Interface Substitutions in a Minibinder Against a DUF7574 Domain-Containing Protein

The target, a DUF7574 domain-containing protein or one domain of it, had the sequence: MAAFTKYDHSTGSYKAVPGTEDFIEVDVADTGGYSWSAFGVYFSPSARRYFWLSDSGCSCYSYGEYVASIEDFENGSREDALRAAKAEVTVPTKEDRWGDYFTQDQRDRILAAIRNFDEAAAAKEATK

The starting design, a helical minibinder of 69 residues, had the sequence: SVEEIFRKYFPGYDGEEAAREFYEYLRYYRSLGLSRNAAISMAARRLRDYAPSGRDVFRASAALRRLLR

Backbone model:
Amino acid sequence: MAAFTKYDHSTGSYKAVPGTEDFIEVDVADTGGYSWSAFGVYFSPSARRYFWLSDSGCSCYSYGEYVASIEDFENGSREDALRAAKAEVTVPTKEDRWGDYFTQDQRDRILAAIRNFDEAAAAKEATK
Amino acid sequence: SVEEIFRKYFPGYDGEEAAREFYEYLRYYRSLGLSRNAAISMAARRLRDYAPSGRDVFRASAALRRLLR
Repeated sequence: MAAFTKYDHSTGSYKAVPGTEDFIEVDVADTGGYSWSAFGVYFSPSARRYFWLSDSGCSCYSYGEYVASIEDFENGSREDALRAAKAEVTVPTKEDRWGDYFTQDQRDRILAAIRNFDEAAAAKEATK
Repeated sequence: SVEEIFRKYFPGYDGEEAAREFYEYLRYYRSLGLSRNAAISMAARRLRDYAPSGRDVFRASAALRRLLR
């Protein structure tokens, strides 16, 4: 169990985002590189909901750096998270040479991770 | 349209002016070699101060990436 953390320039370290203390990572798809896109999905046992964040930027900005609170995340059911991942973790055609491409493996993995996420096991892991 | 997205997520700001500023930032970031999606996100973030919250910027960025895909 780990909160969503983001880089905090004022301290030069990563800090937990308020409200995300019980988040369990389901999966994160990240293209990496200088020009990146990332999509992360998390599960909150206390809320019994999935939370996700789609973000993109250059290497001077890290994934989720401008997230201020849990309210900045989209959230919903497993089905809502699947729909979001299908919409955001795209594998582009050859036409877009400048794209920040997710791979088919990344897309397949995150969809499977959301579909098969064991909420009961996650809740058990979150308790002592 | 781009103007409509800005009117939706940045309601206290002129949508036409926001769109103009967005395209200027978008051009700048594209000239630095950023991908389309990264450039869109960075450009929308430059307008953060006009949004009620960070969620509005994230939502606007997502809508813009879909519209301009």

The target site comprised strand residues Ser35 to Ser37, Leu53 to Cys58 and Glu74, together with neighbouring loops and helices. The loops supplied the aromatic rings of Tyr34, Tyr61, Tyr66 and Trp98, and the helices supplied Glu71, Asp72, Ala87 and Glu88. All structures and outcomes below were predicted by a structural model and, though plausible, were not verified by experiment. Each step made a substitution in the best design so far, termed the incumbent, and was judged against it.

(1) The substitution p.Leu32Tyr was made in helix 2 of the starting design, which could not be placed reliably on the target, so the leucine had no assignable partners. Predicted binding was stronger, and the variant became the incumbent. The new tyrosine lay against target Tyr34 and hydrogen-bonded to it. A ring bearing a hydroxyl probably helped by offering both packing and a directional polar contact.

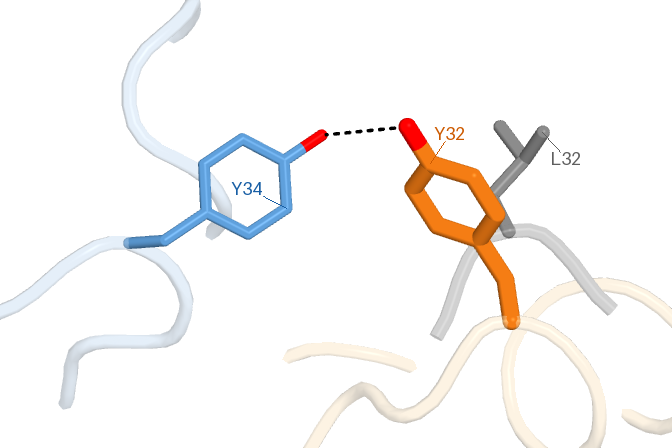
Close-up of p.Leu32Tyr with target Tyr34, showing the old side chain in gray, the new one in orange and the target in blue. Only one of the repeated predictions is pictured each time, with dashes for its possible hydrogen bonds; only those that persist from model to model count as bonds in the text.

(2) Also in helix 2, p.Arg30His replaced an arginine that rested on target Trp98. Predicted affinity rose sharply, and His30 joined Tyr32 in the incumbent. The histidine still met Trp98, while binder Leu34 and Ser35 gained contacts with target Ser35 and Asp100, respectively. A compact ring may have suited the indole better than a long, flexible cation, letting the adjacent binder loop settle.

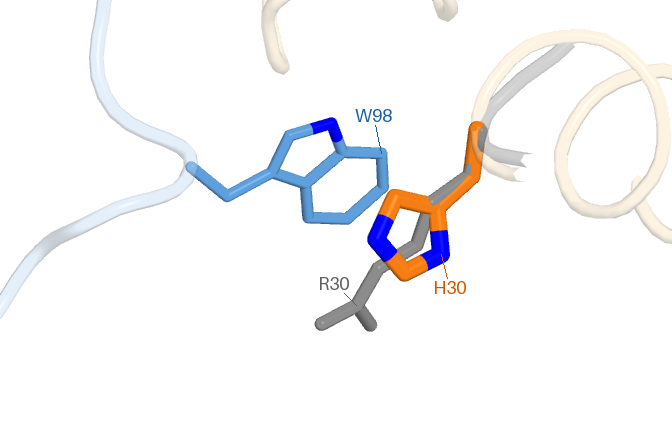
The p.Arg30His substitution beside target Trp98.

(3) In helix 3, p.Met42Asn exchanged a methionine that lay across target Gly57, Cys58 and Tyr61. The variant underperformed greatly in silico and was discarded. Asparagine reached only Cys58; elsewhere, binder Leu34 left target Ser35, and binder Arg66 lost its salt bridge to target Glu74. A short polar amide probably could not cover this largely nonpolar patch.

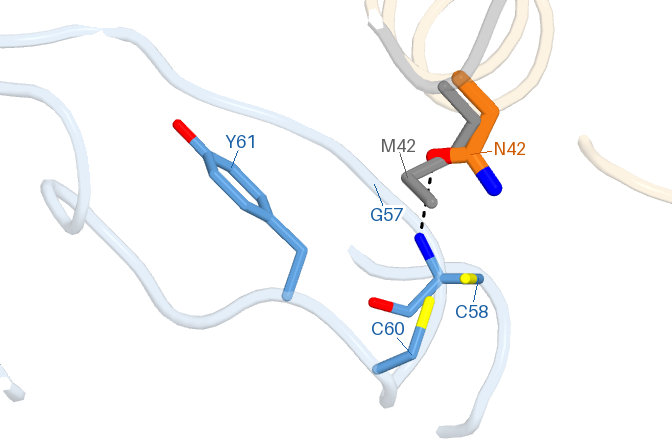
The p.Met42Asn substitution with target Gly57, Cys58, Cys60 and Tyr61.

(4) The helix 3 arginine changed by p.Arg36Met formed a salt bridge with target Asp96 and met target Trp98 through packing and a bond between their backbones. Predicted binding was much weaker, so arginine stayed. Methionine preserved both Trp98 contacts but not the salt bridge, and binder Leu26 and Leu34 lost their hold on Trp98. Removing the charge may have shifted the interface in a way that new contacts from binder Arg45 and Arg55 did not offset.

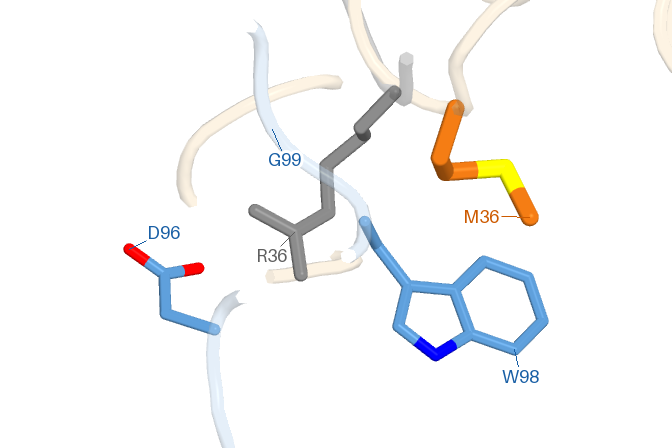
The p.Arg36Met substitution with target Asp96, Trp98 and Gly99.

(5) In helix 4, p.Phe58Arg replaced a ring seated among target Leu53, Asp55, Tyr66, Val67 and Asp72. Predicted affinity fell steeply, and the incumbent stood. Of those partners, arginine kept only Asp72, adding a hydrogen bond to its backbone. Despite the nearby acids, this surface appeared to need hydrophobic bulk more than a complementary charge.

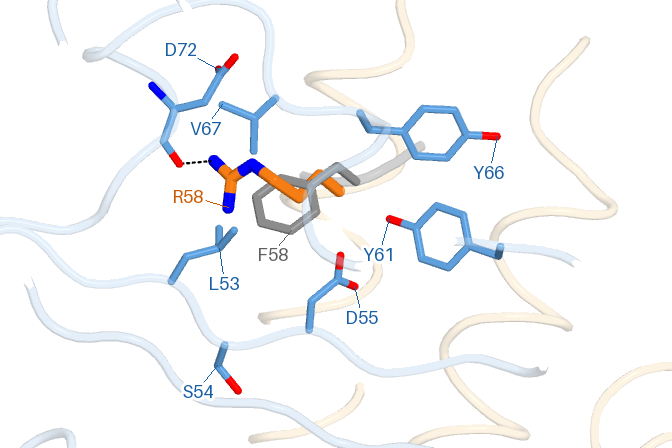
The p.Phe58Arg substitution among target residues including Leu53, Asp55, Tyr66, Val67 and Asp72.

(6) Further along helix 4, p.Arg66Asn altered the salt-bridge partner of target Glu74. Predicted binding was greatly reduced, and the change was dropped. Asparagine found no lasting partner, while binder Arg45 traded its hydrogen bond with target Tyr66 for contacts with target Asp55 and Ser56. The lost ion pair had perhaps helped to orient the whole binder.

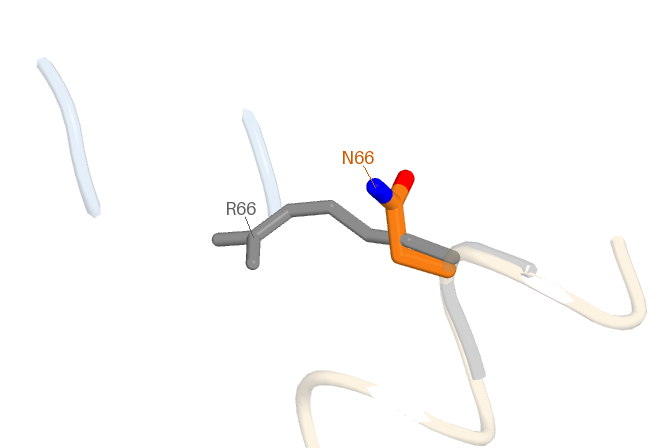
The p.Arg66Asn substitution, with the old binder superimposed on the new pose.

(7) The substitution p.Ala38Ile enlarged a helix 3 residue that sat against target Gly57. Predicted binding was far weaker, and alanine was retained. The model no longer gave a dependable arrangement of the complex. Because glycine lets a partner come very close to the backbone, a branched isoleucine probably lacked room where a methyl group had fitted.

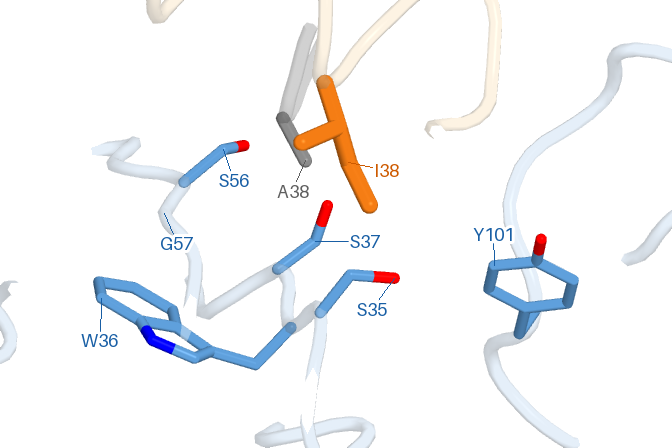
The p.Ala38Ile substitution with target Ser35, Trp36, Ser37, Ser56, Gly57 and Tyr101.

(8) With p.Met42Tyr, an aromatic residue replaced the helix 3 methionine spanning target Gly57, Cys58 and Tyr61. A large fall in predicted affinity left the incumbent in place. The variant's position was too uncertain for contacts to be assigned. A rigid ring may have been unable to follow the surface as flexible methionine had.

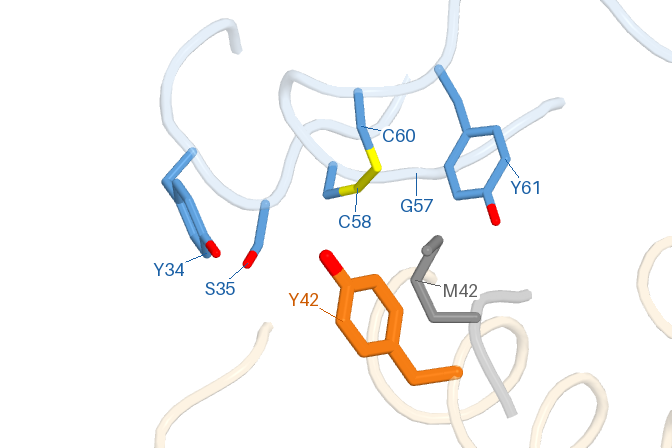
The p.Met42Tyr substitution with target Tyr34, Ser35, Gly57, Cys58, Cys60 and Tyr61.

(9) In helix 4, p.Arg65Leu replaced an arginine hydrogen-bonded to the backbone of target Ser54. This variant underperformed by a wide margin in silico and was set aside. No trustworthy binding mode emerged. Leucine had neither the reach nor the side-chain donors to reproduce that bond, which plausibly accounted for the loss.

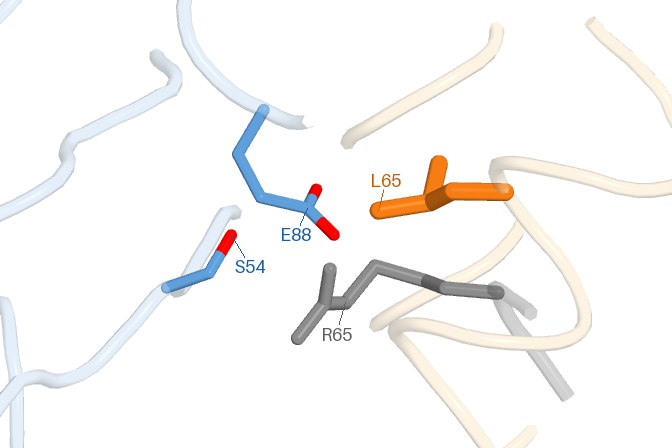
The p.Arg65Leu substitution with target Ser54 and Glu88.

(10) The substitution p.Arg45Asp reversed the charge of a helix 3 residue that leaned on target Tyr61 and Tyr66 and hydrogen-bonded to the latter. Predicted binding was weaker, and arginine was kept. Aspartate maintained both interactions with Tyr66 but missed Tyr61. Its shorter reach, and perhaps its negative charge on an acidic site, offered a likely explanation.

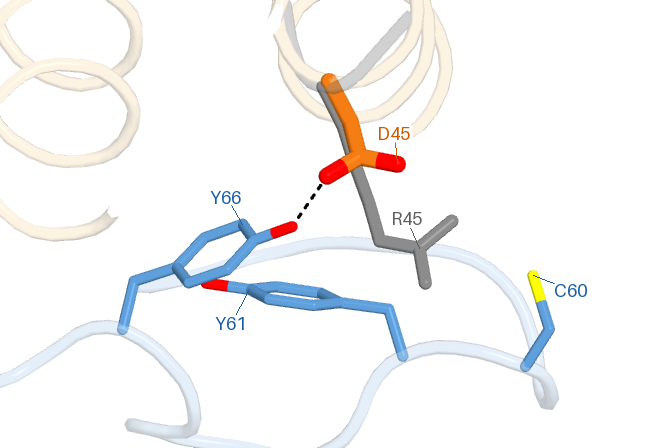
The p.Arg45Asp substitution with target Cys60, Tyr61 and Tyr66.

(11) With p.Arg66Gln, glutamine took the place of the helix 4 arginine paired with target Glu74. Predicted affinity fell, and the incumbent remained. Glutamine only grazed target Ala87 and Glu88, and binder Arg55 parted from target Ala68. The penalty was milder than with asparagine, but neither neutral amide seemed able to stand in for the salt bridge.

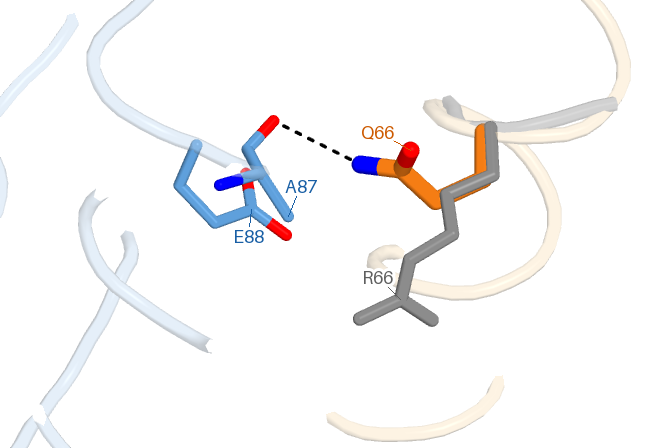
The p.Arg66Gln substitution with target Ala87 and Glu88, the old binder being overlaid on the new pose.

(12) At the same position, p.Arg66Glu put an acid in place of the partner of target Glu74. Predicted binding was much reduced, and the variant was rejected. Glutamate made no persistent contact, and binder Arg45 switched partners as in step 6. Repulsion from Glu74 may have contributed, although the large loss with neutral asparagine suggested that removing arginine was itself costly.

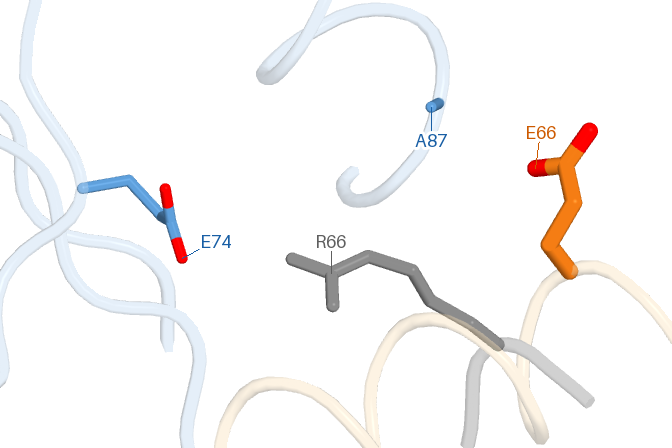
The p.Arg66Glu substitution with target Glu74 and Ala87.

(13) The substitution p.Arg59Asn shortened a helix 4 residue that formed a salt bridge with target Asp72. Predicted binding was essentially unchanged, and the incumbent kept its arginine. Asparagine merely brushed Asp72. This bridge may have been dispensable because binder Arg55 also paired with the same carboxylate.

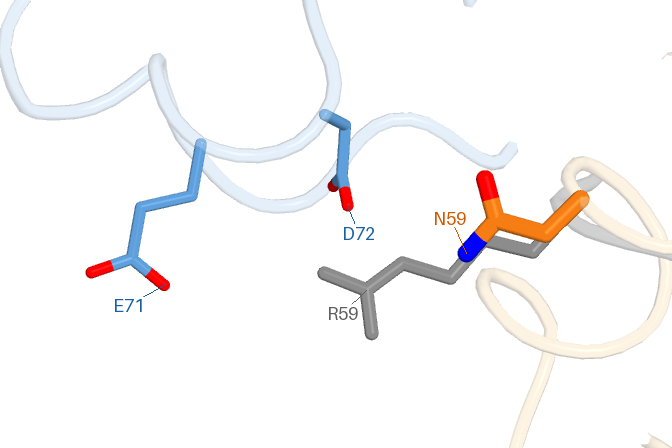
The p.Arg59Asn substitution with target Glu71 and Asp72.

(14) Early in helix 4, p.Gly54Ser added a side chain where glycine had made only glancing contact with target Tyr66. The variant outperformed the incumbent in silico and succeeded it. Serine packed against Tyr66, probably filling a small gap beside the ring; replacing a flexible glycine may also have steadied the helix.

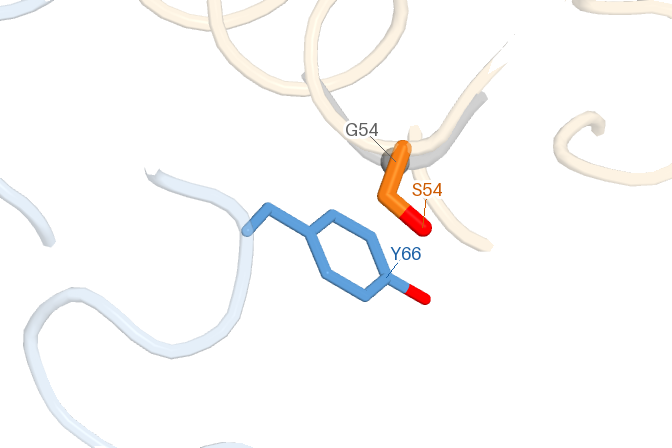
The p.Gly54Ser substitution beside target Tyr66.

(15) On the incumbent now carrying Ser54, p.Met42Tyr again replaced the methionine covering target Gly57, Cys58 and Tyr61. Predicted affinity fell sharply, and methionine stayed. This time the tyrosine could be located: it touched Gly57 and Cys58 and bonded to the Cys58 backbone, but missed Tyr61. Binder Leu34 and Ser41 lost contacts while helix 4 gained some, suggesting that the ring was accommodated only by shifting the binder.

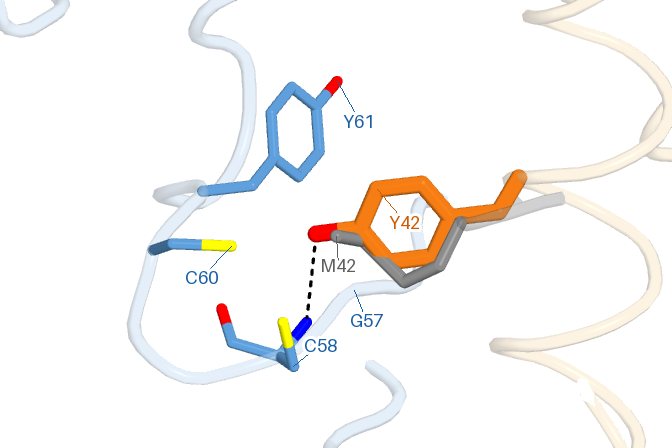
The p.Met42Tyr substitution with target Gly57, Cys58, Cys60 and Tyr61.

(16) The helix 4 arginine exchanged in p.Arg55Trp lay against target Ala68 and Asp72, with a hydrogen bond to target Ser69 and a salt bridge to Asp72. Predicted binding was far weaker, and the change was not adopted. Tryptophan retained only the packing with Asp72, while binder Arg59 lost its salt bridge and binder Phe58 left target Val67. The bulky, neutral indole apparently could not sustain this polar network.

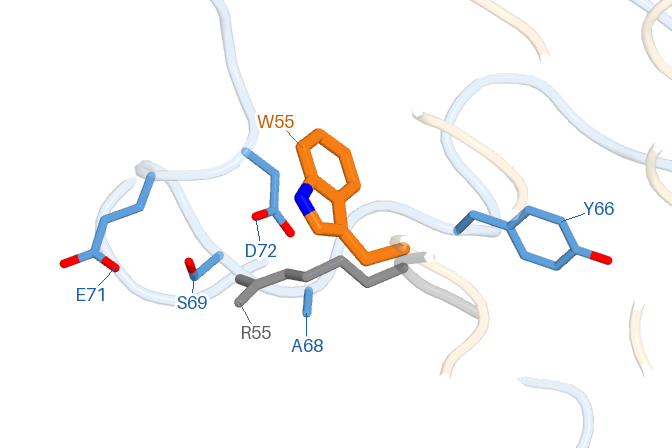
The p.Arg55Trp substitution with target Tyr66, Ala68, Ser69, Glu71 and Asp72.

(17) The Ser54 incumbent also received p.Phe58Arg, at the ring contacting target Leu53, Asp55, Tyr66, Val67 and Asp72. The variant underperformed heavily in silico and was discarded. It could not be positioned with any certainty. As in step 5, the likely cause was the exchange of broad hydrophobic packing for a charge that was costly to bury.

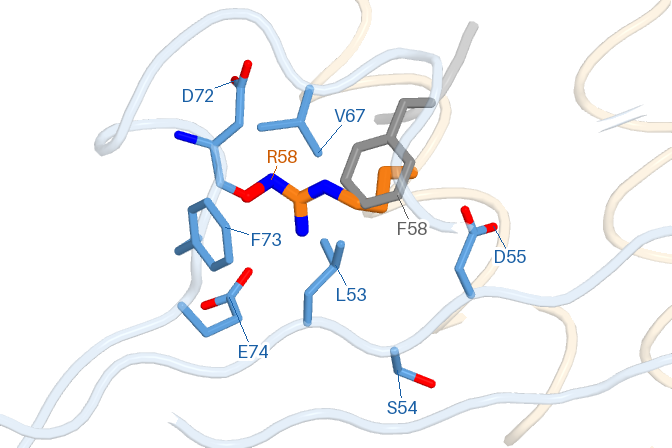
The p.Phe58Arg substitution among target residues including Leu53, Asp55, Val67 and Asp72.

(18) One position earlier in helix 4, p.Val57Arg replaced a valine resting on target Tyr66. Predicted binding was greatly reduced, leaving the incumbent intact. Arginine held no stable contact, binder Ser54 came away from Tyr66, and binder Leu34 and Ser35 also lost packing. A long, charged side chain probably disturbed the close fit around the tyrosine.

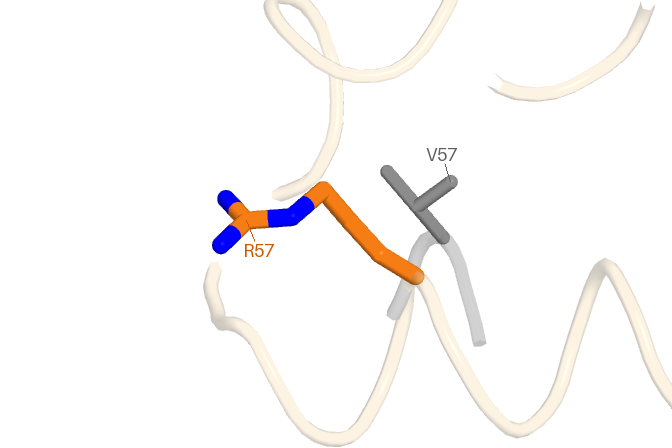
The p.Val57Arg substitution, with the old binder superimposed on the new pose.

(19) The substitution p.Phe58Lys introduced lysine where the helix 4 phenylalanine met target Leu53, Asp55, Tyr66, Val67 and Asp72. Predicted affinity fell steeply, and phenylalanine was retained. The model did not settle on a reliable complex. Like arginine, lysine presumably lacked the flat nonpolar face that suited this patch.

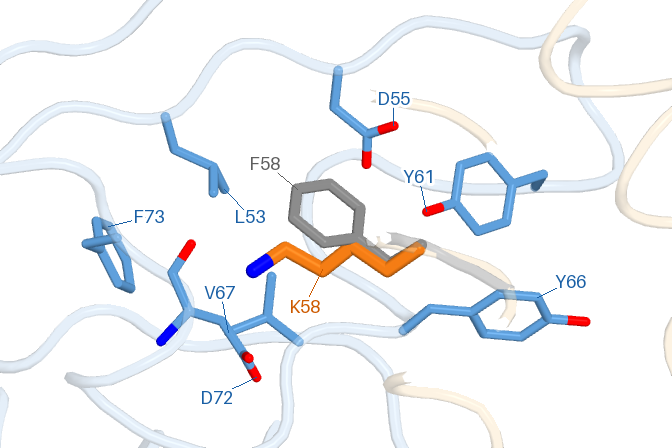
The p.Phe58Lys variant overlaid on the earlier design's pose, with target residues including Leu53, Asp55, Tyr66, Val67 and Asp72.

The best design overall was that of step 14, p.Arg30His/p.Leu32Tyr/p.Gly54Ser. It had a confidently modelled interface and far stronger predicted binding than the starting design.

Its sequence was: SVEEIFRKYFPGYDGEEAAREFYEYLRYYHSYGLSRNAAISMAARRLRDYAPSSRDVFRASAALRRLLR

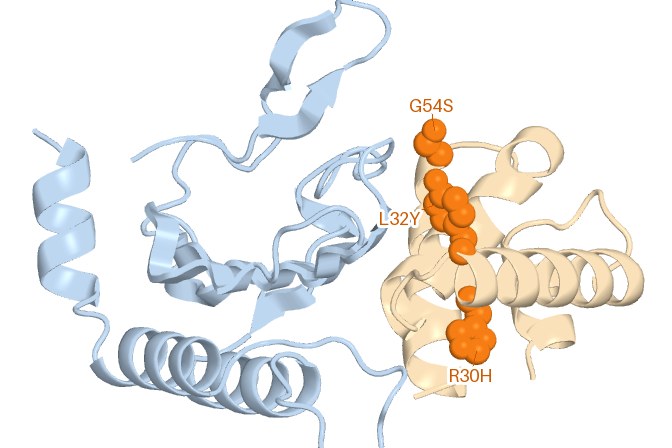
The whole final complex, with the target in pale blue, the binder in pale orange and the side chains differing from the start as orange spheres.

Taken together, the predictions favored a closely fitted nonpolar centre. This meant an aromatic ring at binder position 58 against target Leu53, Tyr66 and Val67, a flexible methionine at 42 over target Gly57, Cys58 and Tyr61, and a small alanine at 38 facing Gly57. Around the target's rings, they favored binder Ser54 and Val57 beside Tyr66, binder Tyr32 against Tyr34 and, with the largest gain, binder His30 against Trp98. Binder Leu34, Ser35, Asn37 and Ser41 added hydrogen bonds in the final model, but were never varied.

Around that centre, the predictions favored binder arginines: Arg55 for target Asp72 and Ser69, Arg66 for target Glu74, Arg65 for the backbone of target Ser54, and Arg45 across target Tyr61 and Tyr66. Binder Arg36 was also preferred to methionine, although its bridge to target Asp96 was not among the final contacts, whereas binder Arg59 tolerated asparagine. The changes to avoid in the binder, on these predictions, were positive charge at 57 or 58, added bulk at 38, a short amide or rigid ring at 42, and neutral or acidic replacements for the favored arginines.